# Nanobody variants against UPF0235 protein NE0395

The nanobody covers two adjoining surfaces of UPF0235 protein NE0395, from Betaproteobacteria. One is a set of strands whose exposed backbone forms hydrogen bonds with CDR3. The other is a largely helical stretch near the C-terminus, which all three CDRs touch.

Target sequence: MSWYSFGNDRSLLILKLYVQPGARQTEAVGICGEELKIKLAALPVDGKANRALTEFLAKRFNVPRKNITLKRGEQSRHKVVEVCQSSNGPEVLFSEMRAE

Starting nanobody: EVQLVESGGGLVQPGGSLRLSCAASGRIFNIVAMAWYRQAPGKGRELVAGILPGDVTFYADSVKGRFTISRDNAKNTLYLQMNSLRPEDTAVYYCVAMELPLVTPDSPGGREIKYWGQGTLVTVSS

Predicted complex (target, then binder):
């Protein structure tokens, strides 16, 4: 089981995330069932966590924020996010955290 | 514990080809990614290519179109086919396996663990 998959073509990447706000820095911290657990550097306040998540993903995947769509979980820690038109794959969430 | 053993390095002329191999053994159940890194003299280690479950591959821009990563899951072996080699590809190439811990929603999580092979030297020179 995988926390990522591609849509009908390779331009659409689908991420299954478990997001825990309130961290000092944003980082992937493990596999939780079929989700990637991400600690997120954002306050657990309406909308701010979701915006921080989409901004983080846009930076990592090198795409405009409009290419990051929160498909499920707007008010849940269990999120499904679509990344559109990125030349980068899911490795950017994994390998960049190891570069430190 | 995961053990990685590289082979296939050597001296090759510009434009030549080499195929690197990396045999993985040990407790490989939790490995979530495998990759090749390289370290040129006087430089830091850099990612060259990687492979994730479902044969999702990714490459550094400097090697796209010239290098191909693949694996044989039955043999637990990772490969790097290097074509059109250039002098700037000269480096020690390392096989890397990445383990990401299995966690629960309530746990603090953990850091990913990288296992490194010993490295194999690739020299591209006339």
């Amino acid at each position: 089981m995988s926390w990522y998959s591609f849509g009908n073509d390779r331009s659409l990447l689908i991420l299954k995330l478990y997001v825990q706000p309130g961290a000092r820095q944003t980082e992937a911290v493990g596999i939780c069932g079929e989700e990637l657990k991400i600690k997120l550097a954002a306050l657990p306040v309406d909308g701010k966590a979701n915006r921080a998540l989409t901004e983080f993903l846009a930076k990592r995947f090198n795409v405009p924020r409009k290419n990051i769509t929160l498909k499920r979980g707007e008010q849940s820690r269990h999120k499904v996010v679509e990344v559109c038109q990125s030349s980068n794959g899911p490795e950017v969430l994994f390998s960049e955290m190891r570069a430190e | 514990e995961v053990q990685l053993v590289e082979s296939g390095g050597g001296l090759v002329q510009p434009g030549g080809s080499l195929r690197l191999s990396c045999a993985a053994s040990g407790r490989i159940f939790n490995i979530v990614a495998m990759a090749w890194y390289r370290q040129a003299p006087g430089k830091g280690r850099e990612l060259v290519a990687g492979i994730l479950p479902g044969d999702v591959t990714f490459y550094a821009d400097s090697v796209k179109g010239r290098f191909t990563i693949s694996r044989d899951n039955a043999k637990n072996t990772l490969y790097l086919q290097m074509n059109s080699l250039r002098p700037e590809d000269t480096a020690v190439y390392y096989c890397v396996a990445m383990e990401l811990p299995l966690v629960t929603p309530d746990s603090p999580g953990g850091r990913e663990i990288k296992y490194w092979g010993q490295g194999t030297l690739v020299t591209v020179s006339s």

All structures and outcomes here are computed predictions, and no binding was measured. Residues are numbered sequentially along each chain, with no antibody numbering scheme. Each mutant is made from, and compared with, the best design so far, called the incumbent.

1. Val103Lys changes a CDR3 valine that rests against target Gly30, Cys32 and Lys37 and shares a backbone hydrogen bond with Ile31. The edit is predicted to destabilize the complex. The mutant has no reliable pose, but a long, positive side chain probably suits neither the close packing nor the neighboring target Lys37.

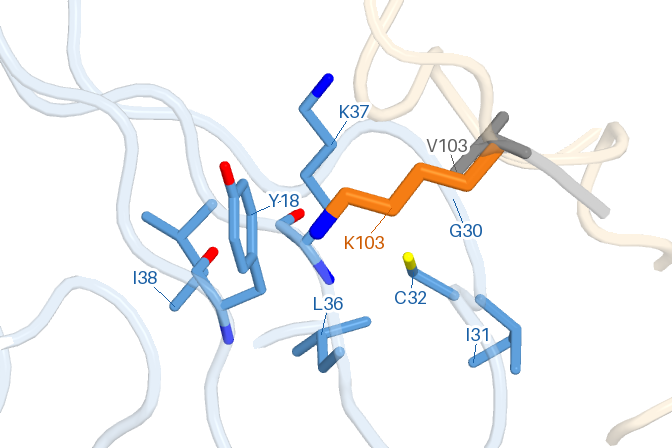
Val103Lys laid onto the earlier design's pose, with the old side chain in gray, the new one in orange and target residues, including Gly30, Cys32 and Lys37, in blue. Each close-up shows one of several predicted models, with close polar atoms joined by dashes; a bond that most other predictions lack is treated as absent in the text.

2. Pro108Glu replaces a CDR3 proline whose backbone accepts a hydrogen bond from target Lys39. The predicted effect is neutral, and the incumbent stays. Glu108 forms a salt bridge with Lys39 instead, while binder Leu47 gains target Arg98 and binder Ala33 loses target Phe94. The new charge pair may only repay the loss of the hydrogen bond and of proline's rigidity.

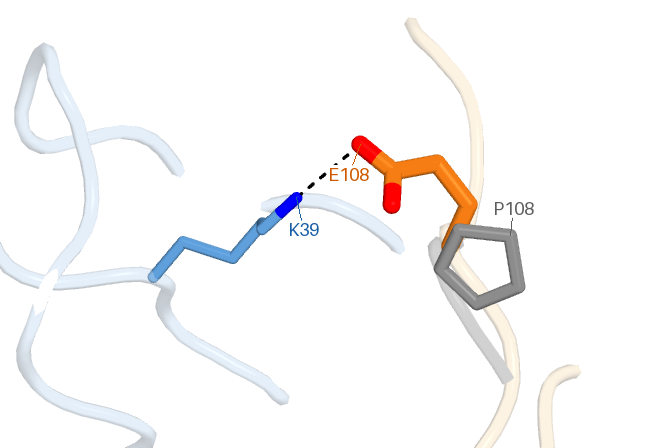
Pro108Glu beside target Lys39.

3. Val103Tyr puts an aromatic ring in place of the valine lying against target Gly30, Cys32 and Lys37. This mutant is predicted to be deleterious, and its placement on the target is uncertain. Tyrosine and lysine are both larger than valine, which suggests limited room where the two backbones pair.

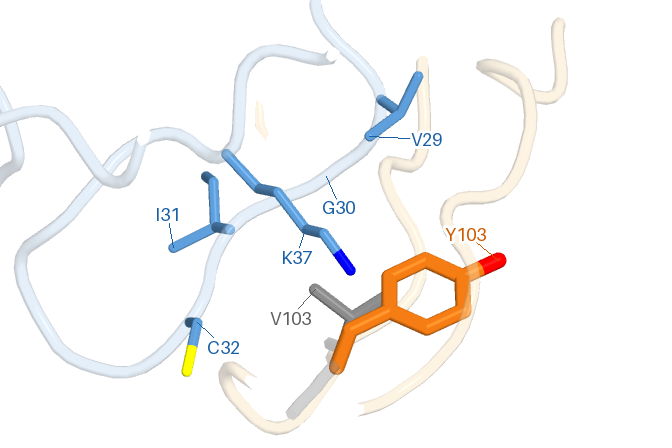
Val103Tyr with target Val29, Gly30, Ile31, Cys32 and Lys37.

4. Ile113Gln alters a late CDR3 residue that makes no lasting contact with the target. It is predicted to stabilize the complex, and the mutant becomes the incumbent. Gln113 has no steady partner either, and binder Ala33 loses its contact with target Phe94, so the contacts do not explain the gain.

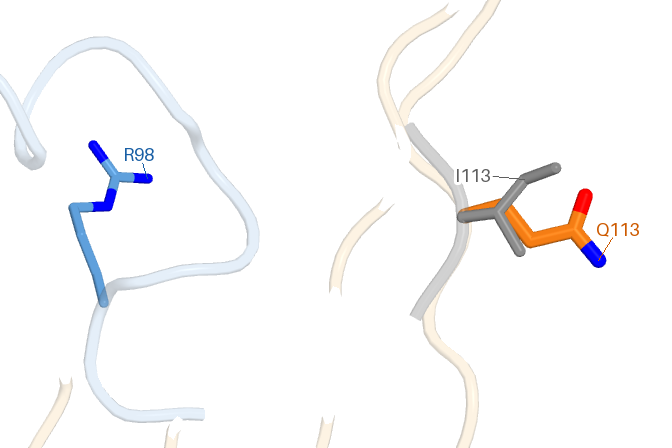
Ile113Gln with target Arg98.

5. Leu100Tyr edits the CDR3 leucine that spans the two surfaces, touching target Gly30 and Ile31 on one and Phe94 on the other. The prediction is a less stable complex. No dependable pose emerges, though a plausible reading is that the longer, rigid phenol does not fit between these residues.

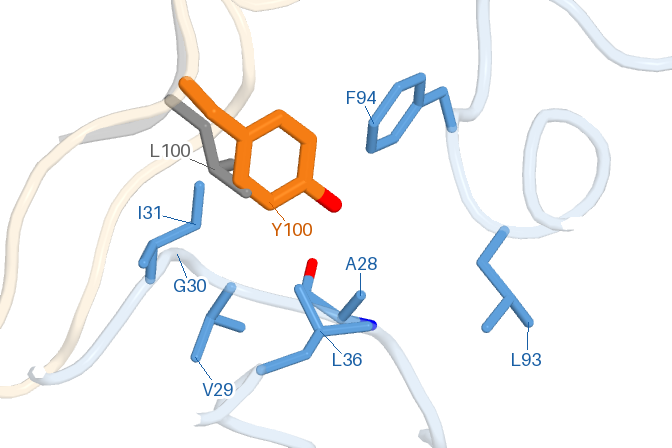
Leu100Tyr among target residues including Gly30, Ile31, Leu36 and Phe94.

6. Leu100Arg gives a positive charge to the same position between target Gly30, Ile31 and Phe94. It is predicted to be deleterious, so Leu100 stays. The new contacts cannot be assigned, but burying a charge among nonpolar groups is usually costly. Both replacements point to a site suited to a medium-sized hydrophobic side chain.

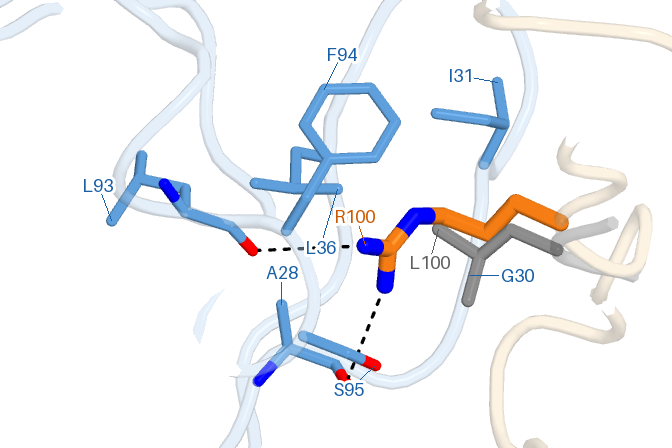
Leu100Arg among target residues including Ile31, Leu93, Phe94 and Ser95.

7. Phe58Ser removes a CDR2 ring that, in the incumbent, lies against target Glu91 and Met97. The edit is predicted to destabilize the complex strongly, and the binding mode becomes unclear. Serine is probably too small and polar to cover the methionine and the aliphatic part of the glutamate.

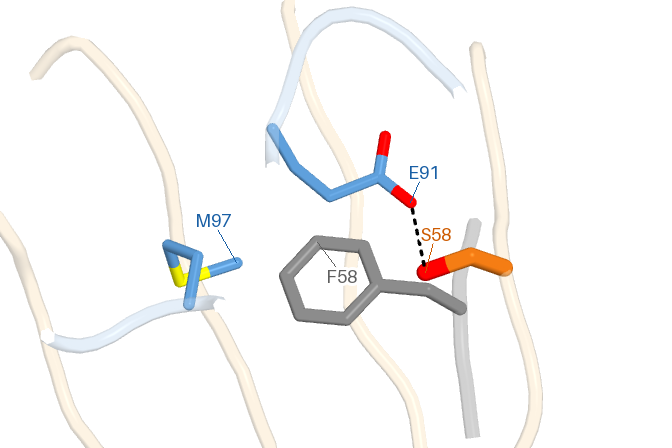
Phe58Ser with target Glu91 and Met97.

8. Gly110Ile adds a branched side chain where the CDR3 backbone hydrogen-bonds to that of target Val29. A strongly deleterious effect is predicted, with no trustworthy structure to inspect. Glycine permits close approach and backbone angles that isoleucine disfavors, and the loop may need either to reach Val29.

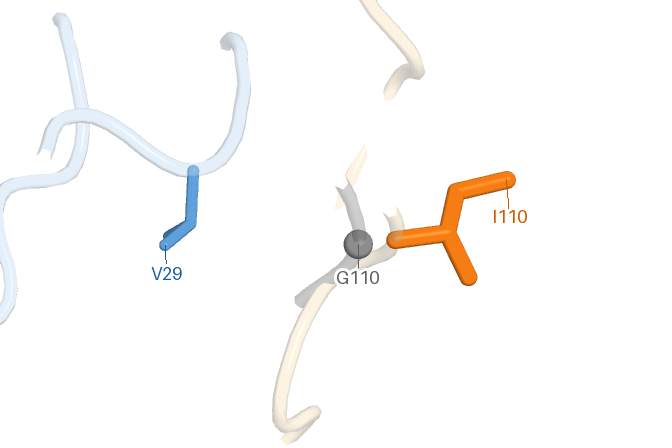
Gly110Ile beside target Val29.

9. Pro105Arg + Glu112Ser changes two CDR3 residues. Pro105 sits against target Tyr18 and Cys32, with a hydrogen bond from Lys37 to its backbone. Glu112 touches target Phe94 and hydrogen-bonds to the Ser95 backbone, close to the like charge of Glu96. Together the edits are predicted to destabilize the complex severely, and the pose is unresolved. Lost proline packing, an arginine near Lys37 or the loss of the glutamate's hydrogen bond could each contribute, and the pair does not separate them.

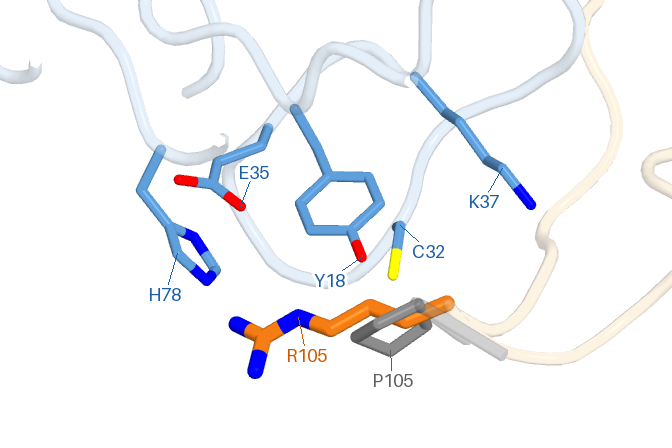
Pro105Arg with target Tyr18, Cys32, Glu35, Lys37 and His78.

10. Leu52Tyr replaces a CDR2 leucine nestled among target Tyr4, Pro90 and Glu91. The mutant is predicted to be highly deleterious. It cannot be placed with confidence, but the space bounded by the target's tyrosine and proline may be too tight for another rigid ring.

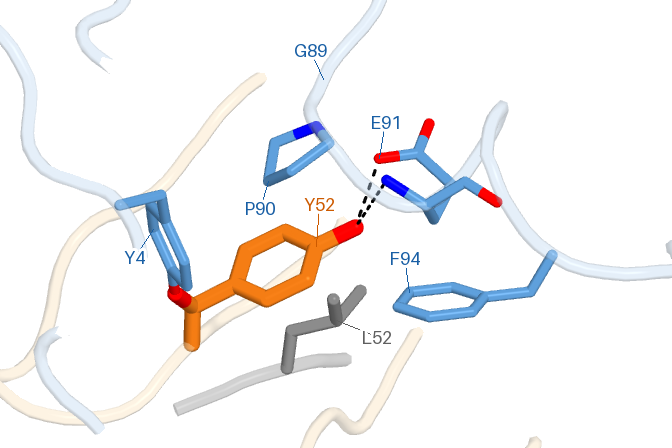
Leu52Tyr among target residues including Tyr4, Pro90, Glu91 and Phe94.

11. Leu102Glu puts an acid in place of a CDR3 leucine that leans on target Ile31. The edit is predicted to be neutral and is not carried forward. Glu102 only grazes Ile31, which suggests that side-chain packing here contributes little, in contrast to binder positions 100 and 103.

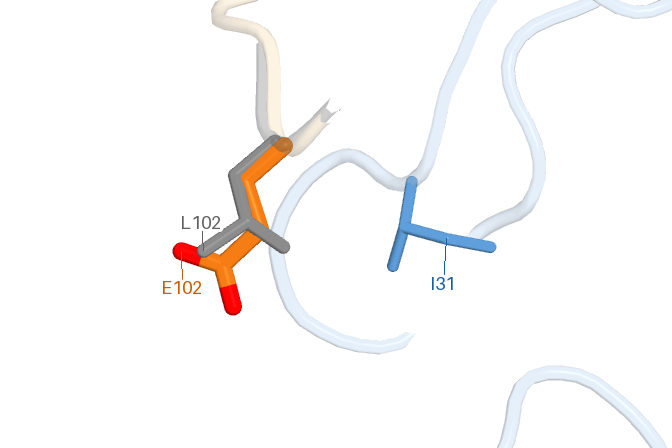
Leu102Glu beside target Ile31.

12. Phe58Tyr adds a hydroxyl to the CDR2 ring that meets target Glu91 and Met97. Marked destabilization is predicted, and no pose is well supported. The hydroxyl may crowd the site or be buried without a partner. Taken with the serine mutant, this suggests a need for both the size and the nonpolar character of phenylalanine.

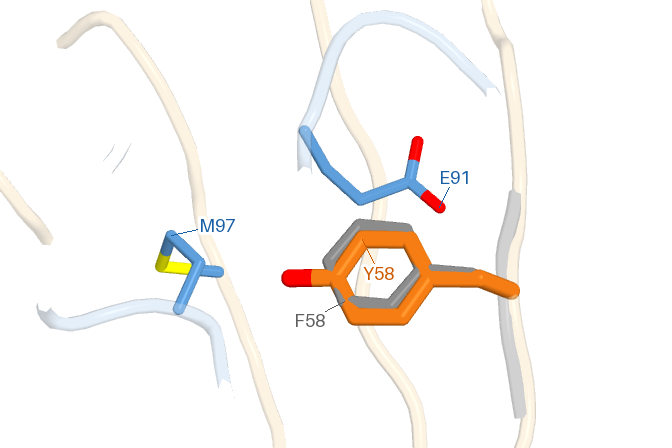
Phe58Tyr laid onto the earlier design's pose, with target Glu91 and Met97.

13. Leu52Met substitutes an unbranched side chain for the leucine touching target Tyr4, Pro90 and Glu91. It is predicted to be beneficial and joins Ile113Gln in the incumbent. Met52 keeps those partners and also reaches target Phe94. Its flexibility probably lets it thread through a space that cannot accommodate tyrosine.

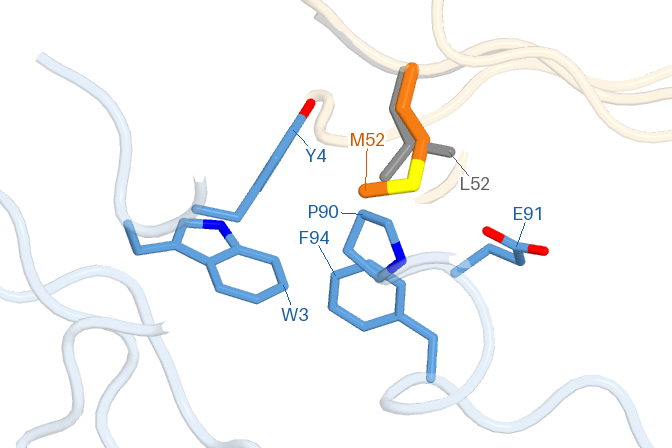
Leu52Met with target Trp3, Tyr4, Pro90, Glu91 and Phe94.

14. Phe29Ser + Ala33Leu edits two CDR1 residues, neither in steady contact with the target in the incumbent. The pair is predicted to stabilize the complex, and both edits are carried forward. Ser29 remains without a partner, whereas Leu33 meets target Phe94 and Met97, and binder Tyr37 also gains Met97. Added hydrophobic packing is a plausible reason, although neither edit is tested alone.

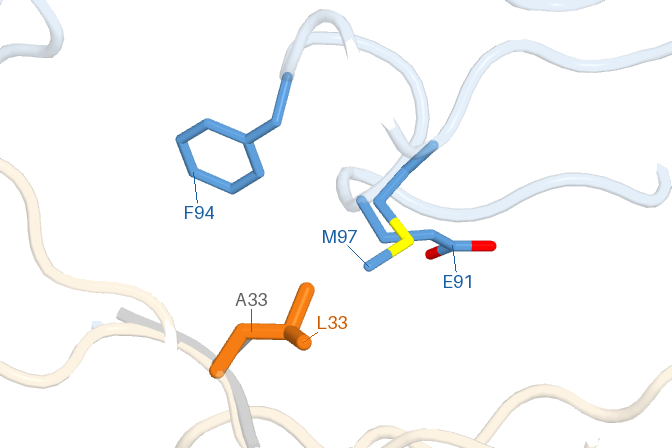
Ala33Leu with target Glu91, Phe94 and Met97.

15. Met98Leu changes a residue at the base of CDR3 that contacts target Phe94 and Met97. The predicted effect is beneficial, making this mutant the incumbent. Leu98 retains both partners and adds target Glu96. Binder Glu112 now also lies against Glu96 and binder Lys114 hydrogen-bonds to its backbone, while binder Tyr37 loses Met97. The shorter, branched leucine may let this part of the target settle closer to CDR3.

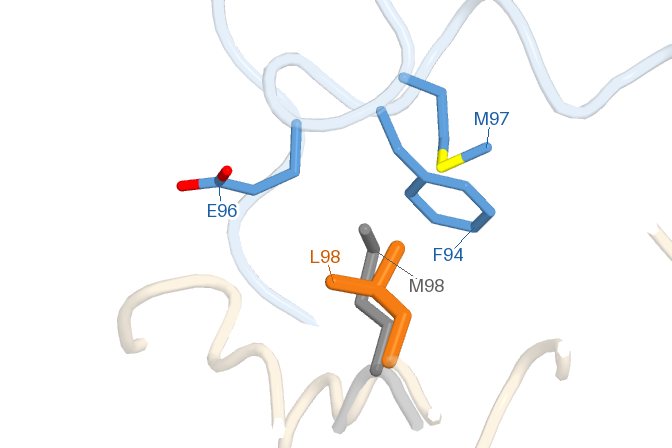
Met98Leu with target Phe94, Glu96 and Met97.

16. Val103Asn + Glu112Thr acts on both surfaces. Val103 contacts target Gly30, Cys32 and Lys37, while Glu112 runs along target Phe94, Ser95 and Glu96, hydrogen-bonding to the last two. The combination is predicted to be deleterious and is dropped. Asn103 keeps the backbone bond to target Ile31 but loses the packing, and Thr112 touches only Glu96. Binder Val32 and Met52 lose target Phe94, and target Met97 exchanges binder Leu47 for Tyr37. Both sites appear to loosen, so the cost cannot be assigned to either edit.

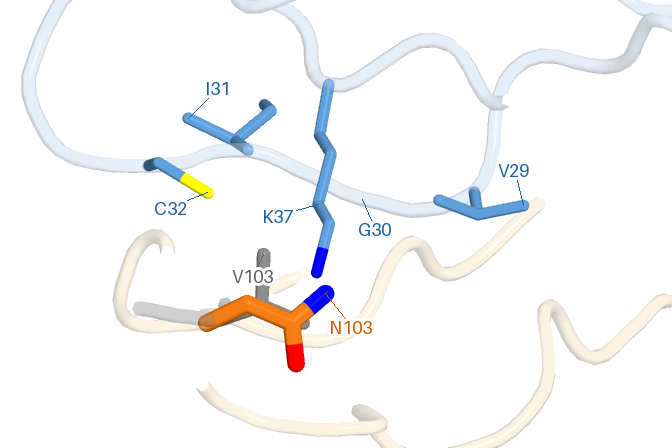
Val103Asn with target Val29, Gly30, Ile31, Cys32 and Lys37.

17. Ile28Thr places a smaller, polar residue at a CDR1 position with no persistent target contact. Predicted stability is essentially unchanged, and the incumbent stays. Thr28 also lies away from the target, which probably explains the neutral result.

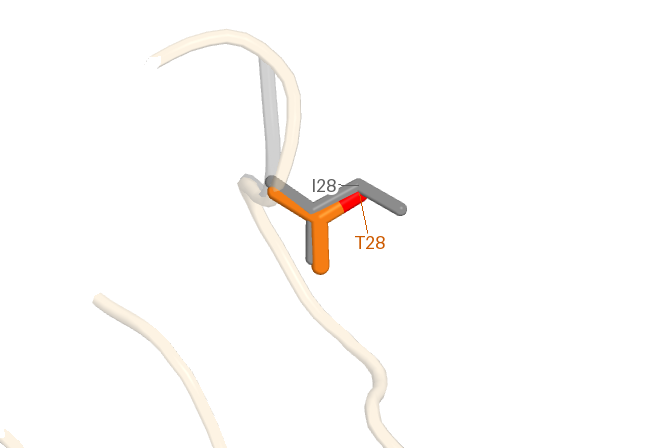
Ile28Thr, with no target residue close enough to be drawn.

The best design of the series is mutant 15, which carries Phe29Ser + Ala33Leu + Leu52Met + Met98Leu + Ile113Gln. Its complex is predicted to be far more stable than that of the starting nanobody, and its interface is modelled with confidence.

Final nanobody: EVQLVESGGGLVQPGGSLRLSCAASGRISNIVLMAWYRQAPGKGRELVAGIMPGDVTFYADSVKGRFTISRDNAKNTLYLQMNSLRPEDTAVYYCVALELPLVTPDSPGGREQKYWGQGTLVTVSS

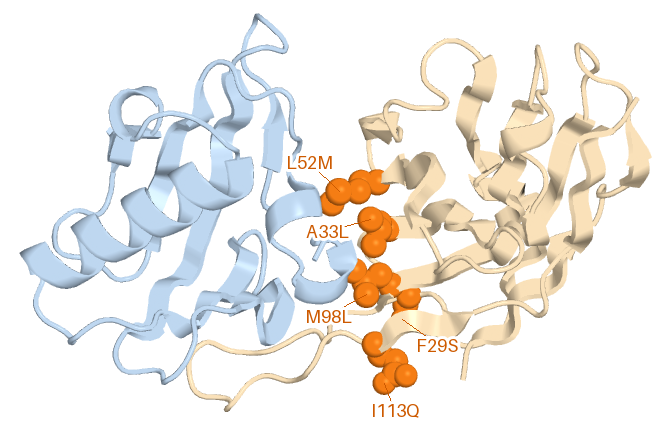
The whole final complex, with the target in pale blue, the binder in pale orange and the side chains that differ from the start as orange spheres.

On the helical side of this target, the predictions favor closely fitted hydrophobic side chains around Phe94 and Met97. In the final model, binder Val32, Met52, Leu98 and Leu100 surround Phe94, while binder Leu33, Leu47, Phe58 and Leu98 cover Met97. Shape matters at each site: methionine is preferred to leucine at 52, leucine to methionine at 98, and phenylalanine to both serine and tyrosine at 58. Polar contacts border this patch, with binder Glu112 hydrogen-bonded to target Ser95 and Glu96, and binder Lys114 forming a salt bridge with Glu96.

Along the strands, the predictions favor a CDR3 whose backbone hydrogen-bonds to target Val29, Ile31, Lys37 and Lys39. That loop keeps leucine at 100, a compact nonpolar valine at 103 and glycine at 110. Retaining binder Pro105 and Glu112 also looks prudent, though the evidence comes only from paired edits. Binder positions 28, 102 and 108 tolerate the replacements tried, and glutamine is favored over isoleucine at 113 without an evident contact. The changes the predictions disfavor are tyrosine at 52, 58, 100 or 103, a long positive side chain at 100 or 103, a small polar one at 58, and a bulky one at 110.